Side-chain swaps in a minibinder for a MobC family protein

The target is a MobC family plasmid mobilization relaxosome protein from Eubacteriales, or possibly one domain of it.

Target sequence: MKKSTDFHVRISDDELELIDEKARQLRMTRSKYVIQSALHQKIITLDNTAIKQLTSELRKIGINVNQIAILCNMGKLQCVHIEDTKNEITKVWEELKKLRQEIKNLNEHS

Starting binder sequence: SIEAIEEFLRQAQERVGEMGDFVGAVLNADGKQQSLDYLDEAAKKAVEALDYLELAKIELEAL

Every structure and binding outcome described here is a computational prediction, not a measurement.

The first trial, p.Lys32Glu, is predicted to impair binding. In the binder's second helix, Lys32 lies against target Cys72 and Asn73 and hydrogen bonds to the Asn73 backbone. Glutamate cannot donate a hydrogen bond to a backbone carbonyl, which may be the problem, but the variant cannot be placed reliably enough to tell. The starting sequence remains the working design.

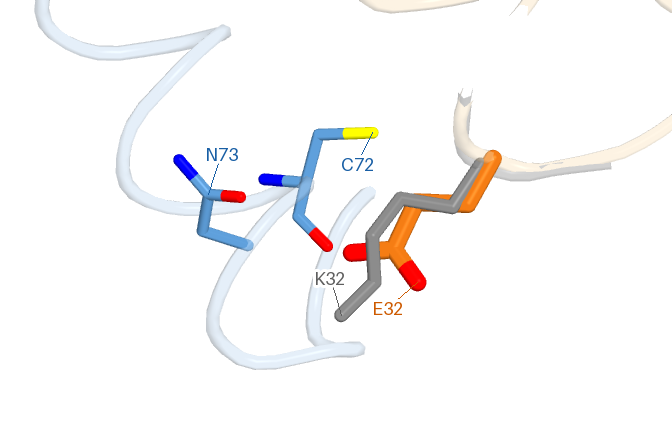
The p.Lys32Glu swap beside target Cys72 and Asn73, with the old side chain gray, the new one orange and target residues blue. Only one of the repeated predictions is pictured each time, with dashes for its possible hydrogen bonds; only those that persist from model to model count as bonds in the text.

Next, p.Lys57Arg/p.Leu60Ile is predicted to improve binding and becomes the working design. Near the end of the second helix, Lys57 only grazes target Asn48 and Ile51, whereas arginine rests against Asn48. Leu60 meets target Ile44, Asp47 and Asn48, while isoleucine meets Leu46, Asn48 and Ile51. Closer packing could explain the gain, though neither swap can be credited alone.

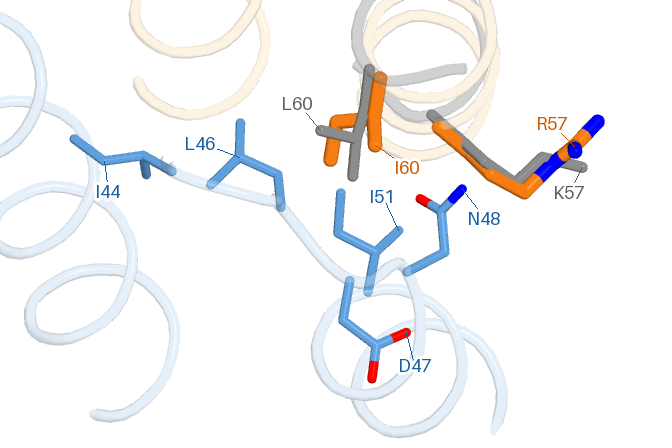
The p.Lys57Arg/p.Leu60Ile swaps with target Ile44, Leu46, Asp47, Asn48 and Ile51.

With p.Leu39Phe, predicted binding is essentially unchanged, so leucine stays. Leu39, in the second helix, covers target Ile68 and Ala69. The larger ring also reaches target Val65, Cys72 and Leu77, and binder Leu9 picks up target Ile51. This hydrophobic patch apparently has room for an aromatic group without rewarding it.

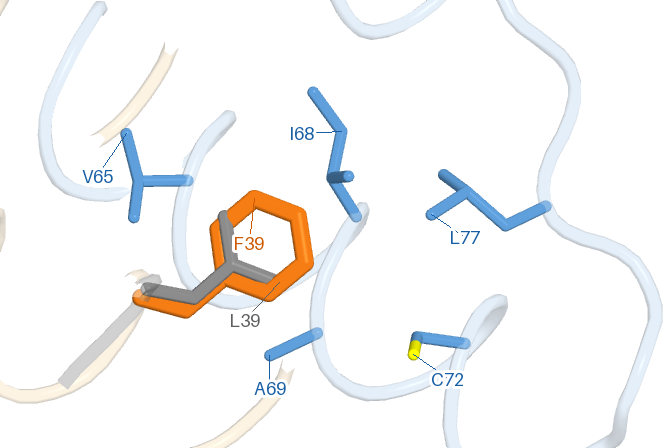
The p.Leu39Phe swap with target Val65, Ile68, Ala69, Cys72 and Leu77.

The swap p.Ala12Gly, in the first helix, is predicted to improve binding and is carried forward. Alanine and glycine both just brush target Leu96, so the contacts do not explain the result. Glycine usually destabilizes helices, which makes this a poor basis for a general rule.

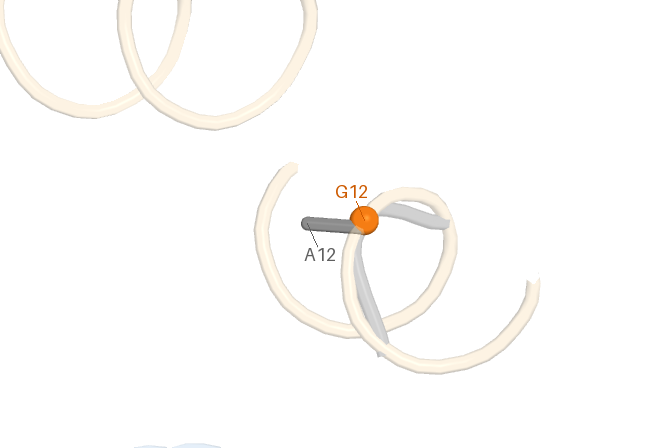
The p.Ala12Gly swap, with no target residue near enough to draw.

In the following trial, p.Leu39Arg is predicted to impair binding severely and is dropped. In the working design, leucine sits against target Val65, Ile68 and Ala69; arginine only skims Cys72, Gly75 and Gln78. The binder shifts, gaining contacts with target Ile103 and Ala69, but its Val16 and Met19 lose target Leu58, and Met19 also loses Ile61. A patch that accepts leucine or phenylalanine probably resists burying a charge.

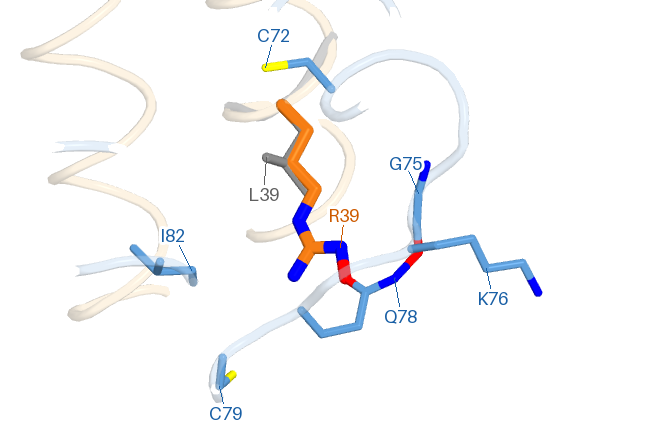
The p.Leu39Arg swap near target Cys72, Gly75 and Gln78, with the old binder overlaid on the new pose.

For p.Leu53Ala, the prediction is strongly impaired binding, and the swap is discarded. Leu53, in the second helix, nestles against target Leu54 and Thr55, while alanine scarcely reaches Ile51 and Thr55. Binder Ala49 gains target Leu58, but Val16 and Met19 lose it. The leucine's bulk seems to help seat both helices.

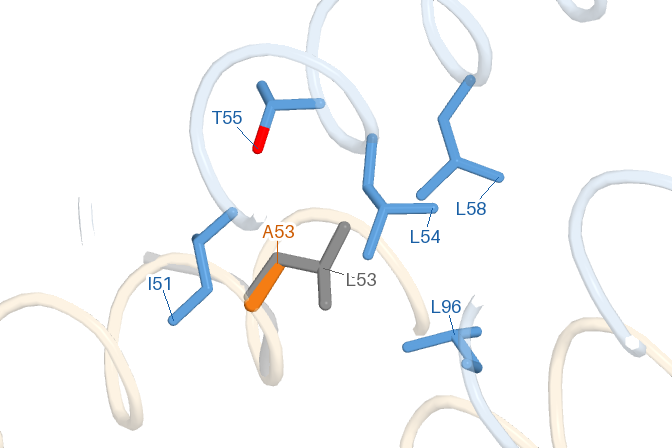
The p.Leu53Ala swap with target Ile51, Leu54, Thr55, Leu58 and Leu96.

The pair p.Arg10Gln/p.Leu39Val is predicted to impair binding greatly and is not kept. Glutamine, in the first helix, still touches target Arg100, and valine retains leucine's three partners. Elsewhere, binder Glu6 loses its salt bridge to target Lys104, and binder Leu27 loses target Cys79. Valine's shorter reach and weaker helix preference might matter, but the local contacts do not explain the drop or single out either swap.

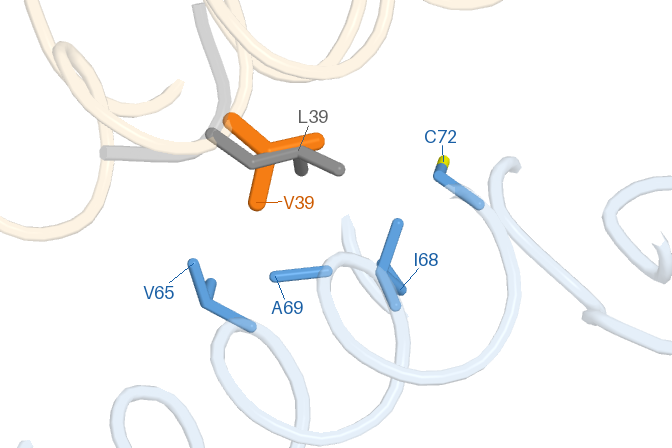
The p.Leu39Val swap with target Val65, Ile68, Ala69 and Cys72.

On its own, p.Leu50Arg is predicted to impair binding sharply, so the working design stands. Leu50, in the second helix, lies across target Thr55, Leu58 and Arg59. The variant adopts a different pose, where arginine forms a salt bridge with target Glu88 and touches Glu95 and the like-charged Lys91. The original site probably disfavors a positive charge between a leucine and an arginine.

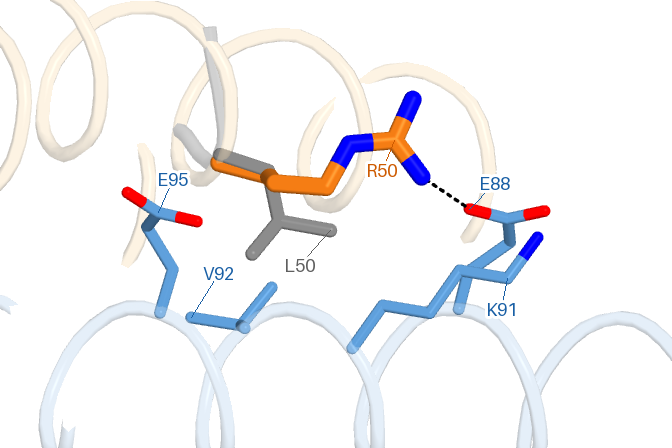
The p.Leu50Arg swap near target Glu88, Lys91 and Glu95, with the old binder overlaid on the new pose.

Trying p.Met19Phe impairs predicted binding, and methionine is retained. From the first helix, Met19 contacts target Leu58, Ile61 and Ile89. Phenylalanine keeps these and adds Val65. Binder Leu27 gains target Glu83, while Leu50 loses target Arg59. A rigid ring may fit this site less comfortably than a flexible chain, despite its wider reach.

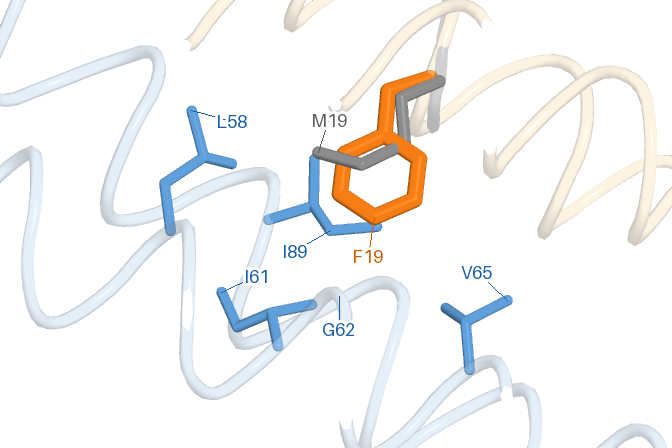
The p.Met19Phe swap with target Leu58, Ile61, Val65 and Ile89.

Together, p.Leu39Gln/p.Leu50Ala are predicted to impair binding and are set aside. Of the leucines' target partners, Gln39 keeps only Val65 and Ala50 only Arg59. Binder Ala49 and Leu53 find new contacts, but Met19 loses target Leu58, Leu27 loses target Cys79, and Lys32 loses its hydrogen bond. Both swaps remove hydrophobic surface, so either could contribute.

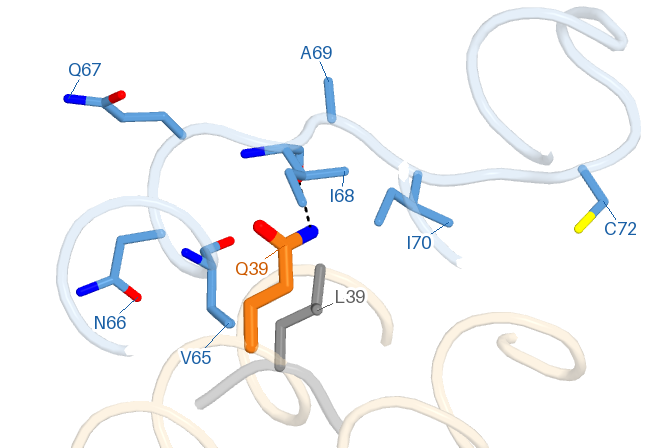
The p.Leu39Gln swap with target Val65, Ile68, Ala69 and Cys72.

Combining p.Val23Gly/p.Leu50His is predicted to impair binding heavily, and neither swap is adopted. Val23, in the first helix, normally rests on target Thr85 and Ile89. Glycine removes that side chain, while histidine brings a polar ring to Leu50's site by target Leu58. Both are plausible causes, but no dependable pose emerges to show the new contacts.

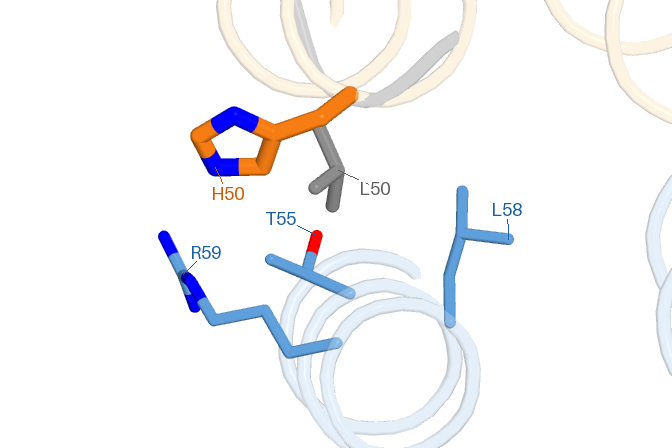
The p.Leu50His swap by target Thr55, Leu58 and Arg59, with the variant overlaid on the earlier pose.

With p.Arg10Glu/p.Val23Gly, binding is predicted to be badly impaired, and the working design is unchanged. Glutamate might seem a good partner for target Arg100, which Arg10 touches, but the pose is too uncertain to show any pairing. Suspicion falls on the glycine, shared with the previous trial, although no variant isolates it.

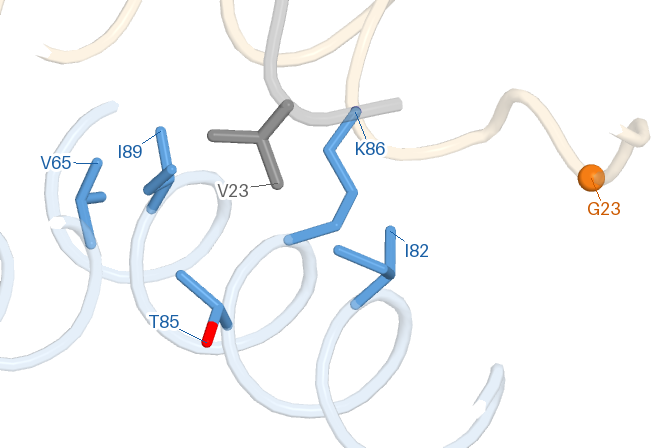
The p.Val23Gly swap by target Thr85 and Ile89, among other residues, with the variant overlaid on the earlier pose.

The trial p.Ala42Pro/p.Ile60Leu is predicted to impair binding and is left behind. Proline sits closer against target Val65 than alanine does. Ile60 here touches target Leu46, Asp47 and Ile51, whereas leucine touches Leu46 and Asn48. Binder Arg57 gains target Lys52, but Met19, Leu36 and Leu39 lose target Ile61, Ala69 and Val65, respectively. Proline may distort the second helix, though the return to leucine could also contribute.

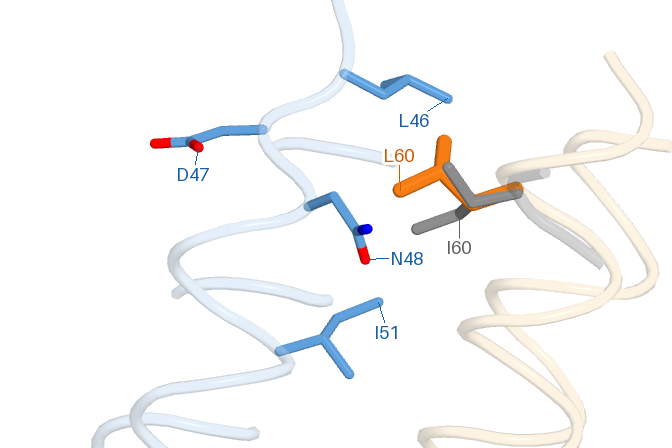
The p.Ile60Leu swap with target Leu46, Asp47, Asn48 and Ile51.

Making p.Arg57Glu/p.Leu63Ala is predicted to improve binding, and this becomes the working design. Arg57 leans on target Asn48, while glutamate lies against Ile51 and hydrogen bonds to Thr55. At the binder's tail, Leu63 touches target Leu46, and alanine makes no lasting contact. The new hydrogen bond is an appealing explanation, but the two effects cannot be separated.

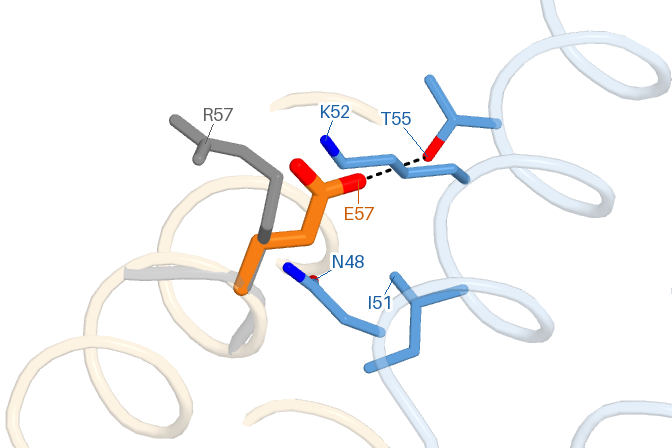
The p.Arg57Glu swap with target Asn48, Ile51, Lys52 and Thr55.

Predicted binding is greatly impaired by p.Gln13Tyr/p.Met19Ile, which is not retained. Gln13, in the first helix, lies along target Trp93, Leu96 and Lys97, with a hydrogen bond to Arg100 and a backbone-mediated one to Trp93. Tyrosine touches all four but makes neither bond. Ile19 keeps target Ile89 and loses Leu58 and Ile61. Binder Lys32 and Ile60 gain contacts, while Glu6 loses its salt bridge to target Lys104. Lost hydrogen bonds and shorter reach could both matter.

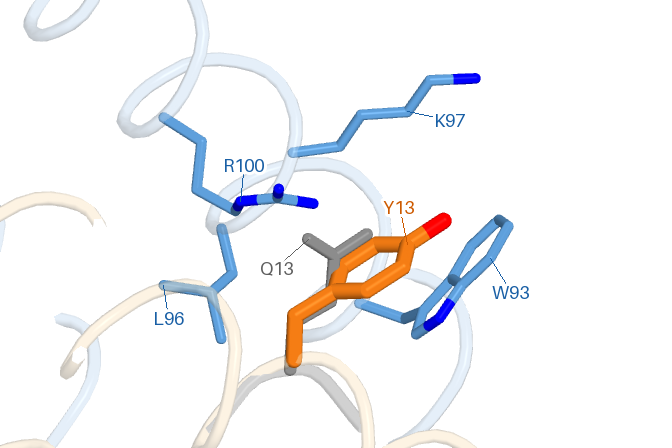
The p.Gln13Tyr swap with target Trp93, Leu96, Lys97 and Arg100.

For p.Leu27Phe/p.Leu53Lys, binding is predicted to be severely impaired, and both leucines stay. Leu27, in the first helix, meets target Cys79 and Ile82, and Leu53 meets target Leu54. The variant has no trustworthy pose, so crowding by the ring and burial of the lysine's charge are only possibilities.

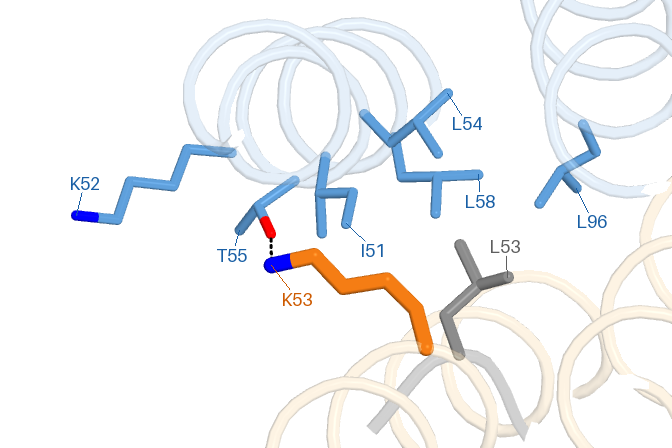
The p.Leu53Lys swap with target Ile51, Leu54, Thr55 and Leu58.

The best design overall differs from the start by p.Ala12Gly/p.Lys57Glu/p.Leu60Ile/p.Leu63Ala. It is predicted to bind far better, and its interface is modelled with confidence.

Final binder sequence: SIEAIEEFLRQGQERVGEMGDFVGAVLNADGKQQSLDYLDEAAKKAVEALDYLELAEIEIEAA

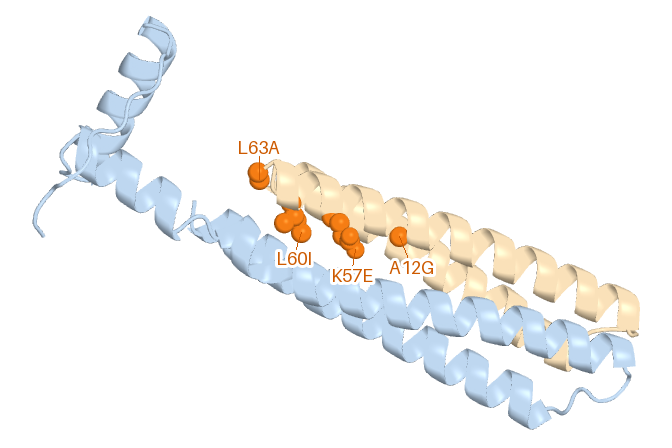
The final complex, with the target pale blue, the binder pale orange and the changed side chains as orange spheres.

Against this target, the predictions favor a long hydrophobic face spanning both binder helices. Its best-supported positions are Leu39 (or phenylalanine) at target Val65, Ile68 and Ala69, Leu50 at Leu58, Leu53 at Leu54, and a flexible Met19 among Leu58, Ile61 and Ile89. Binder Val23 and Leu27 also look worth keeping, though they are only changed in pairs, while Leu9, Val16, Val26 and Leu36 add packing that goes untested.

Around that face, the favored design places Lys32 at the target's Asn73 backbone, Gln13 at Trp93 and Arg100, Glu6 at Arg100 and Lys104, Glu57 at Thr55, and Ile60 and Glu61 at Asn48. The predictions argue against arginine at binder positions 39 and 50, glutamate at 32, a small side chain at 53 and phenylalanine at 19. Less directly, they discourage glycine at 23 and proline at 42. Preserving the fit of the existing hydrophobic face appears to count for more than enlarging it.